# Mutating a helical minibinder against an Arthrobacter ABC transporter

The starting design was an 82-residue helical minibinder directed at an ABC transporter from Arthrobacter, represented by what may be a single domain of that protein.

Target: MELMGQVEHHDQLRAWARGDITAEAAVELLIRAFGGRFADRGNAWVVPDEPSAWVDWEKIPEWTGGLSGGERRFLLLAASLGGGEPADLSDVSMLDYALQDLLLDALRHAGGRRVF

Starting design: GLSKMSPEERAAFLGDHPEFAKAFKAWAKENAADIDNNSISNFFREYAAQHPEQYKLVKEARKLFQRYKPEVVELARELAAQ

Folding the sequences together gives this model.
């Protein structure tokens, strides 16, 4: 029997982040952008720890070299929010409107407004 | 199942960095009623801001917290009770 893995895996990341409000917001950025691709297990920064998983935010800057500019900018902003990695906030101006709206939601959530 | 922080990782978190360990324990005692994932995350941000020269230490300790959040919460509560 094969189980549907992506929904269950995204729930594991949410459970890992629960109670750490900036990590919660940043995990939602990974899950909700680009079809959830950057929250998937194949990424170096998504570390399995069964039955859970966690995000090693410091890995993200190391592994963005093969990505589009928009993907890289978005991920660096997510790593900054979740783990304090350096990022250039002016990169937000170069993202499409849907990603900008998601980042605004993430900032509201991180500030204590539970948007997600 | 749940991964547990090894005795070596627990010792490294507390024992390899006595200034950090002292600060973490003092913080835990002062904030015993409010120890949770968010307050520990905030401790790391504040400690890092006040000790930029210790960036490698803070990064390593924060990674252990990121991996072992429930166990670090339990450890903080134990330290608060000492």

The structures and outcomes described here were all computed, and none has been confirmed by experiment.

The binder's third helix lay along the target's R18–D20 loop and the helix after it. Binder residues N37 and N38 hydrogen-bonded to the target backbone, while S41 and R45 bonded to target D20 and T22, respectively. On the fourth helix, K59 rested against target E58, R62 bonded to the backbone of target G83, and K63 paired with target D56 and E58. Binder K63, Q66 and R67 gathered around target W54, a strand residue. Q66 also met target W16, as did K69 of the fifth helix, which formed a salt bridge with target D20.

## Round 1: A48K

The A48K variant was predicted to bind more tightly than the starting design. Alanine at this third-helix position had made no lasting contact, whereas lysine reached the backbone of target G84, in a loop, and formed a hydrogen bond. An exposed backbone carbonyl is a natural partner for an amino group, so the added reach may have helped. A48K became the running best.

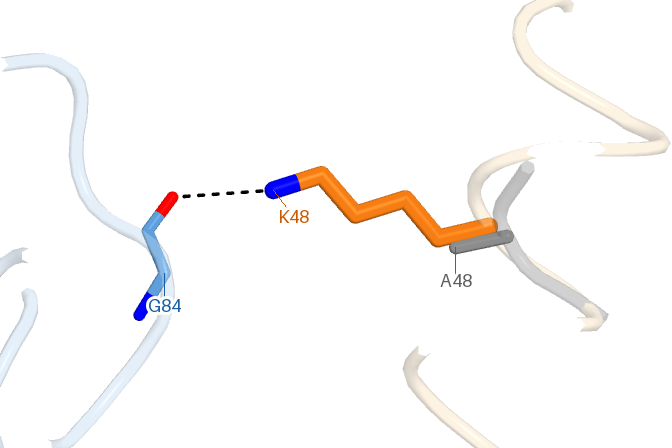
A48K beside target G84, with the old side chain in gray, the new one in orange and target residues in blue. Only one of the repeated predictions is pictured each time, with dashes for its possible hydrogen bonds; some don't hold up in repeat predictions, and the text doesn't count them.

## Round 2: K69Y

K69Y was likely to be highly detrimental to binding relative to the running best. Lysine had laid its chain against target W16 while pairing its charge with target D20. Tyrosine cannot make that salt bridge, which may explain the result, but the variant could not be placed reliably on the target, so its contacts are unknown. K69 stayed.

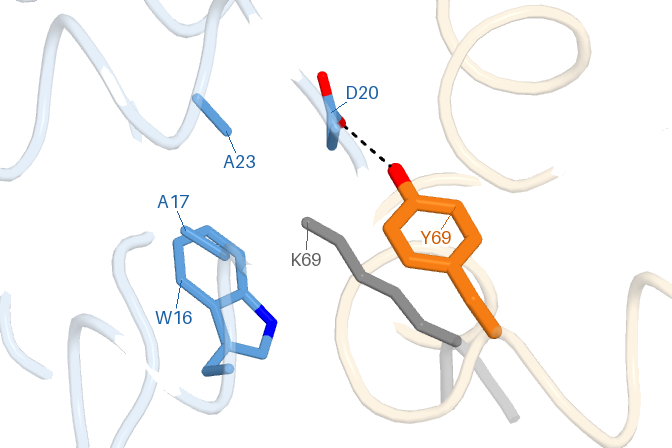
K69Y with target W16, A17, D20 and A23.

## Round 3: K63E

K63E gave a predicted loss of affinity. Lysine had touched target W54 and formed salt bridges with target D56 and E58; glutamate instead put a negative charge close to D56, a probable source of repulsion. Binder Y55 and R62 picked up interactions with target E58, while K59 lost its packing there and R62 left target G83. The mutation was dropped.

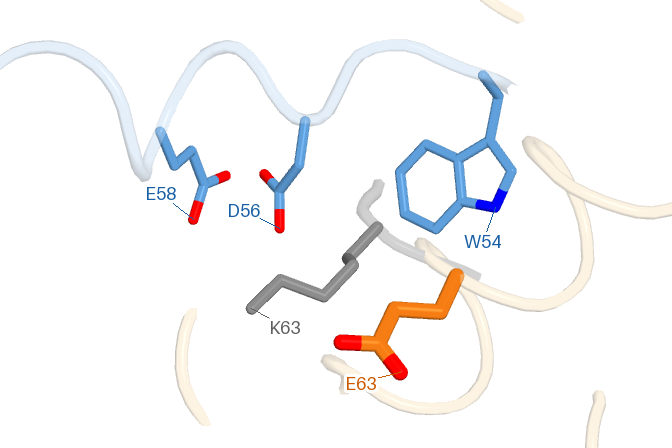
K63E with target W54, D56 and E58.

## Round 4: K48I

Versus the running best, K48I was predicted to be about as good a binder. Isoleucine gave up the hydrogen bond to target G84 and found no replacement. That bond alone therefore seems insufficient to explain the advantage of lysine over alanine. The running best kept K48.

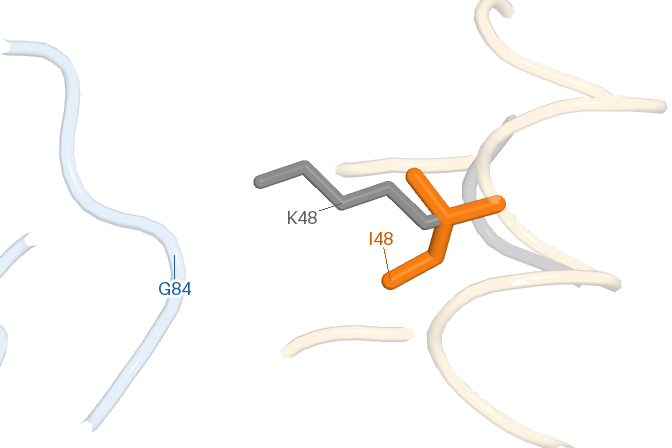
K48I near target G84.

## Round 5: R62T

The R62T variant was expected to bind less tightly than the running best. Arginine had extended from the fourth helix to hydrogen-bond with the backbone of target G82 and G83, and the short threonine made no persistent contact. Lost reach could have contributed, as could the poor fit of a β-branched residue in a helix. R62 was retained.

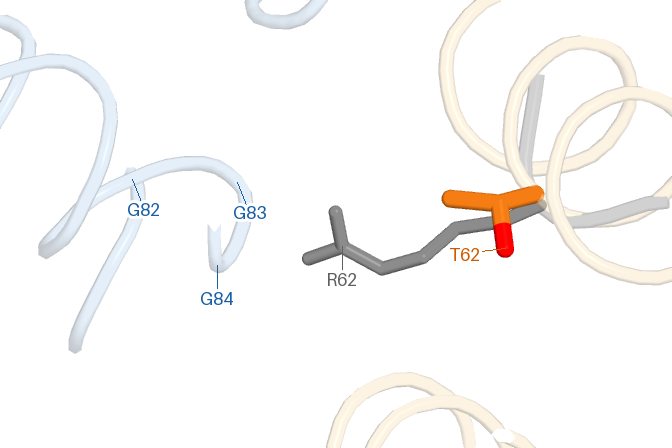
R62T with target G82, G83 and G84.

## Round 6: R45T

R45T was predicted to be detrimental to binding. The arginine's hydrogen bond to target T22 disappeared, and binder R62 also lost its hold on target G83. Threonine can form hydrogen bonds, but it was apparently too short to do so from this point on the third helix. The mutation was not kept.

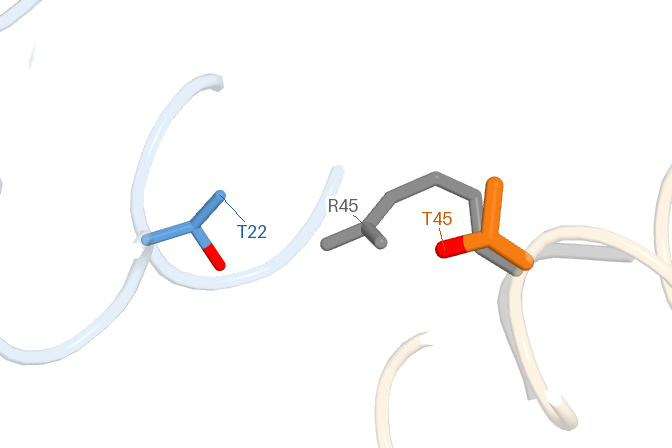
R45T near target T22.

## Round 7: R62E

R62E left predicted affinity about level with the running best. Like threonine, glutamate lost the contacts with target G82 and G83. Binder K59 switched its salt bridge from target E58 to E85, and K48 released target G84. The new pairing may have compensated, and arginine's bonds to the glycine loop appeared dispensable. R62 nevertheless remained.

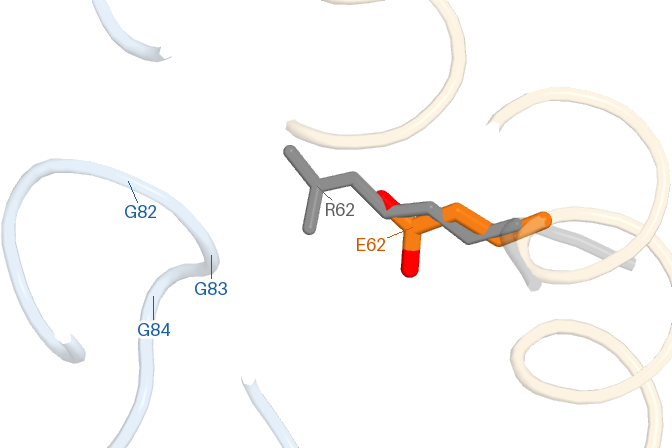
R62E with target G82, G83 and G84.

## Round 8: K59Y

Against the running best, K59Y was predicted to be a much weaker binder. Tyrosine still lay against target E58 but could not reproduce the lysine's salt bridge. Binder S3 gained a hydrogen bond to target D49, yet K63 lost its packing with target W54, and Q66 with target W16. The lost charge and looser tryptophan contacts may both have mattered. K59 stayed.

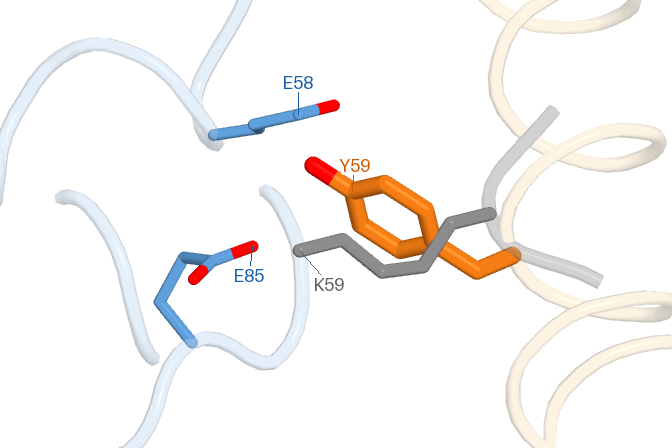
K59Y with target E58 and E85.

## Round 9: N37M

The N37M variant was predicted to bind more tightly than the running best. Methionine kept the asparagine's packing against target G19 and D20 but gave up its hydrogen bond to the backbone of target R18. Binder N38 lost its backbone bond to target G19, while S3 gained a bond to target D49. A flexible nonpolar chain may cover this loop at a lower cost in shed water than an amide does. A48K+N37M became the running best.

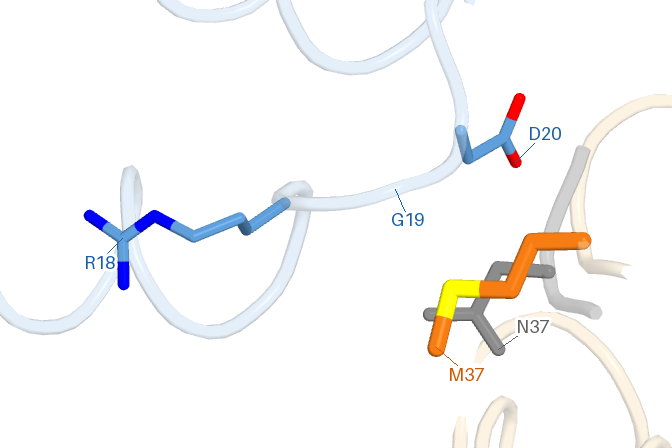
N37M with target R18, G19 and D20.

## Round 10: N38L

N38L was likely to weaken binding relative to the new running best. Leucine preserved the contact with target I21 but could not hydrogen-bond to its backbone, possibly leaving a polar group covered and unpaired. Binder R62 also moved from its bond with target G83 to a salt bridge with E58, where K59 lost packing. N38 was kept: a nonpolar replacement had suited position 37, but this one did not suit its neighbor.

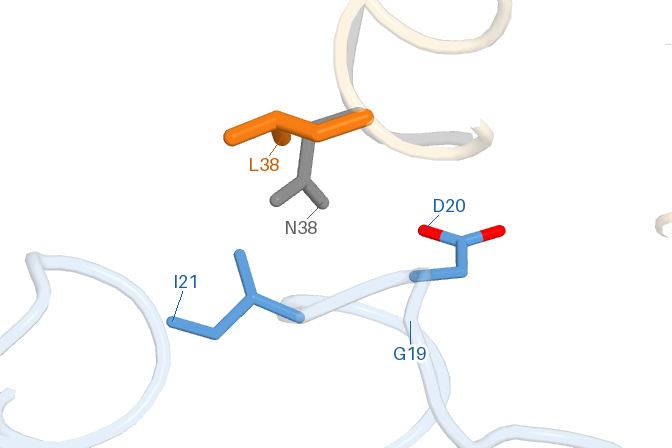
N38L with target G19, D20 and I21.

## Round 11: K48M

K48M brought a large predicted loss of affinity. By now lysine only grazed target G84, and methionine made no stable contact. Binder K59 gained a salt bridge with target E85, while S3 lost its bond to target D49 and Q66 its packing with target W54. The local contacts do not explain so large an effect, especially as isoleucine had been tolerated before N37M. K48 stayed.

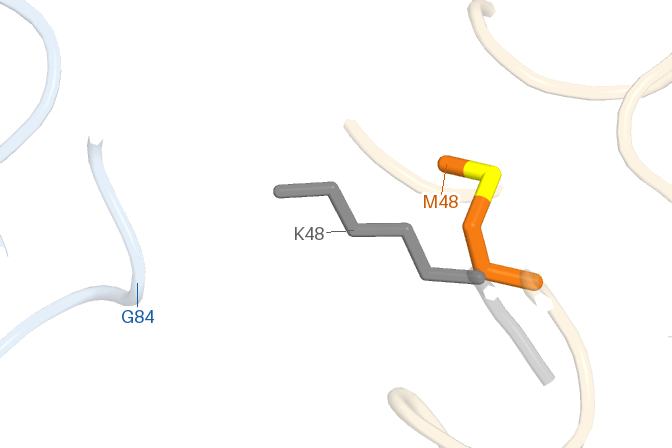
K48M near target G84.

## Round 12: R67K

Compared with the running best, R67K was expected to be a far weaker binder. Arginine had both leaned against target W54 and formed a salt bridge with target D49, also a strand residue. Lysine kept the tryptophan contact but not the bridge, and binder S3 lost its bond to D49 too. Positive charge alone was apparently insufficient without arginine's longer reach and broad guanidinium group. R67 was retained.

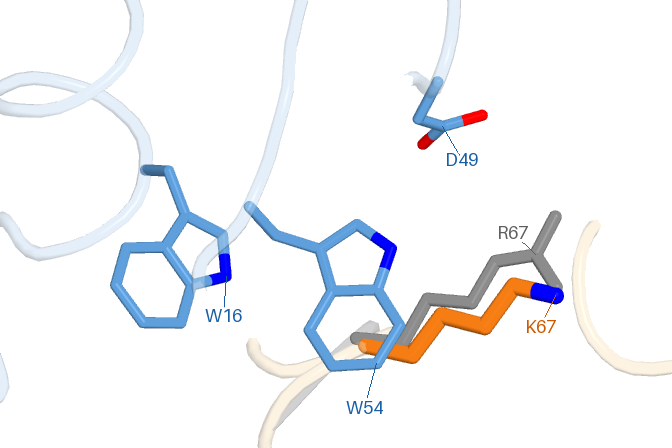
R67K with target W16, D49 and W54.

## Round 13: R67I

The R67I variant was predicted to bind far less tightly than the running best. Isoleucine likewise touched target W54, and the links from binder positions 67 and 3 to target D49 again vanished. Binder K63 gained packing with target D56 and K69 a bond to the backbone of target W16, but R62 lost its bond to target G83 and Q66 its packing with W54. Both replacements pointed to the importance of engaging D49, and R67 stayed.

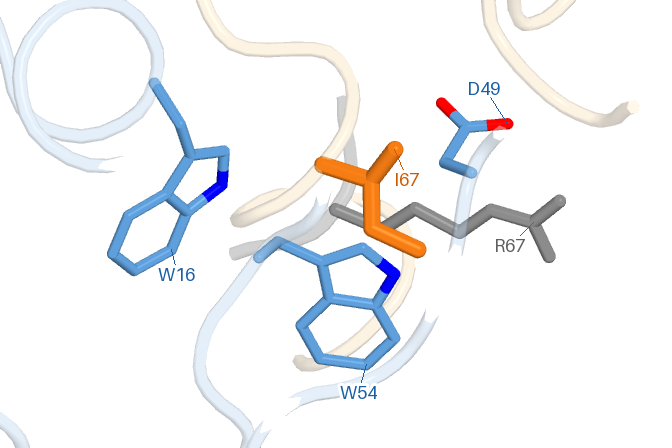
R67I with target W16, D49 and W54.

## Round 14: R45Y

R45Y was likely to be strongly detrimental to binding. Tyrosine kept a hydrogen bond to target T22 and added packing, but binder M37 lost contact with target D20, and N38 traded target I21 for a backbone bond to G19. New salt bridges joined binder K59 to target E85 and binder R62 to target D20. The rigid ring may have reached T22 only by shifting the third helix. The mutation was discarded.

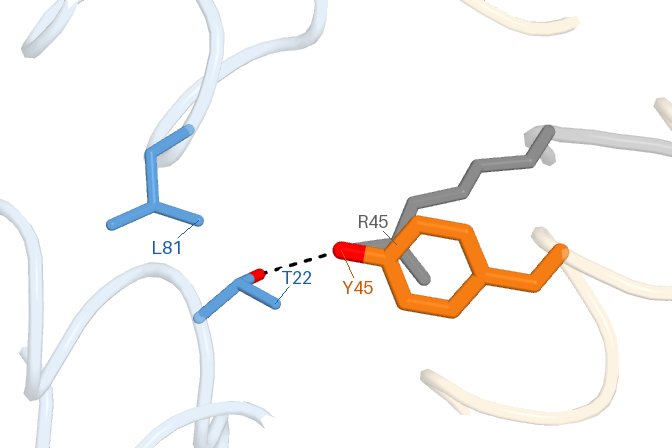
R45Y with target T22 and L81.

## Round 15: K63L

K63L produced a predicted gain in affinity. Leucine surrendered the salt bridges to target D56 and E58 and only brushed W54 and D56. Binder R62 exchanged its bond to target G83 for a salt bridge with E58, where K59 lost packing. These contacts do not readily explain the gain, though leucine favors helices and avoids the repulsion that glutamate probably introduced. A48K+N37M+K63L became the running best.

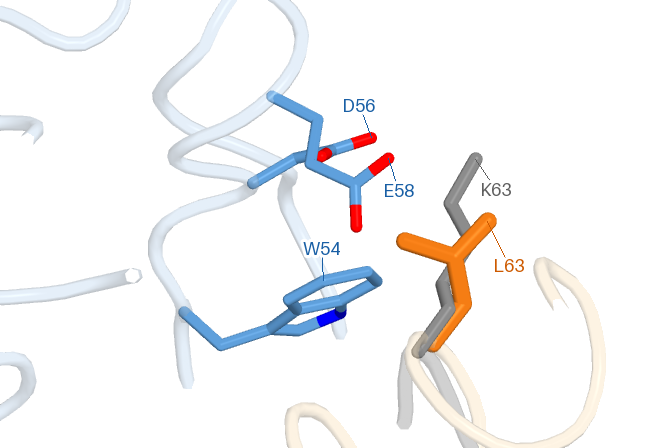
K63L with target W54, D56 and E58.

## Round 16: R62Y

Versus the running best, R62Y was predicted to be a much weaker binder. Tyrosine lost the salt bridge to target E58 and merely skimmed target W57 and G83, although binder K59 took up a bridge to E58. The ring may have fitted poorly, or arginine may have mattered more once K63 was gone. R62 stayed.

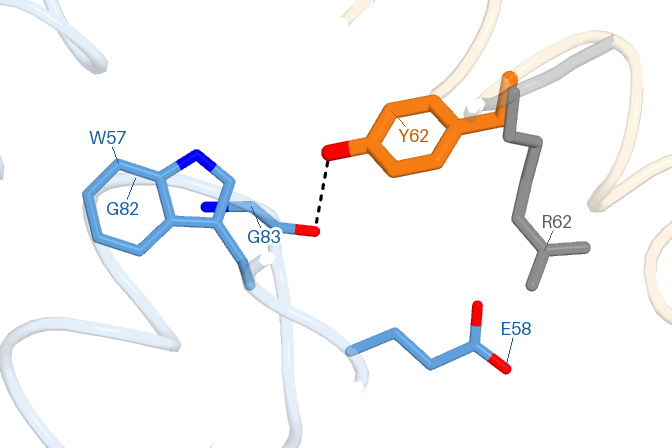
R62Y with target W57, E58, G82 and G83.

## The final design

The best design overall was A48K+N37M+K63L, with a confidently modelled interface and much stronger predicted binding than the start.

Final design: GLSKMSPEERAAFLGDHPEFAKAFKAWAKENAADIDMNSISNFFREYKAQHPEQYKLVKEARLLFQRYKPEVVELARELAAQ

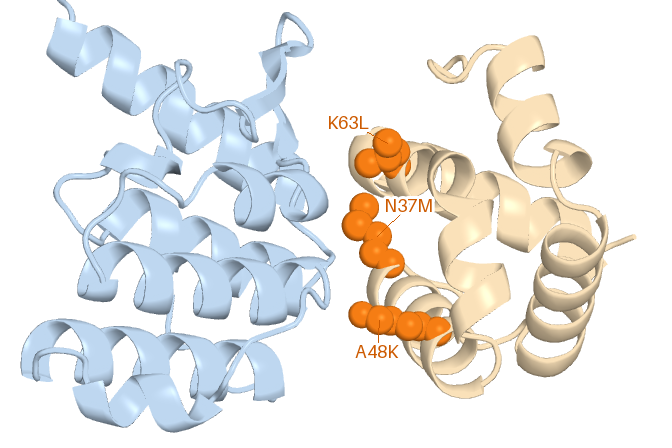
The final complex, with the target in pale blue, the binder in pale orange and the side chains changed by N37M, A48K and K63L as orange spheres.

## What this target wants from a binder

On the binder's third helix, the predictions favored methionine at 37 to cover target G19 and D20, asparagine at 38 to bond with the backbone of target I21, and a long, flexible arginine at 45 to reach target T22. Lysine was favored at 48, near target G84, although isoleucine was tolerated. Binder S41 bonded to target D20 and Q66 contacted target W16 and W54, but neither was varied.

Farther along, the predictions favored binder residues that combine packing with charge pairing: R67 against target W54 and D49, and K69 against target W16 and D20. They also favored keeping K59 and R62 near target E58, though glutamate at 62 was neutral while K63 was present. At 63, leucine was preferred even to a salt-bridging lysine.

The changes to avoid, by these predictions, were tyrosine at binder positions 45, 59, 62 or 69, threonine at 45 or 62, leucine at 38, methionine at 48, a negative charge at 63 beside target D56, and replacement of R67, even by lysine.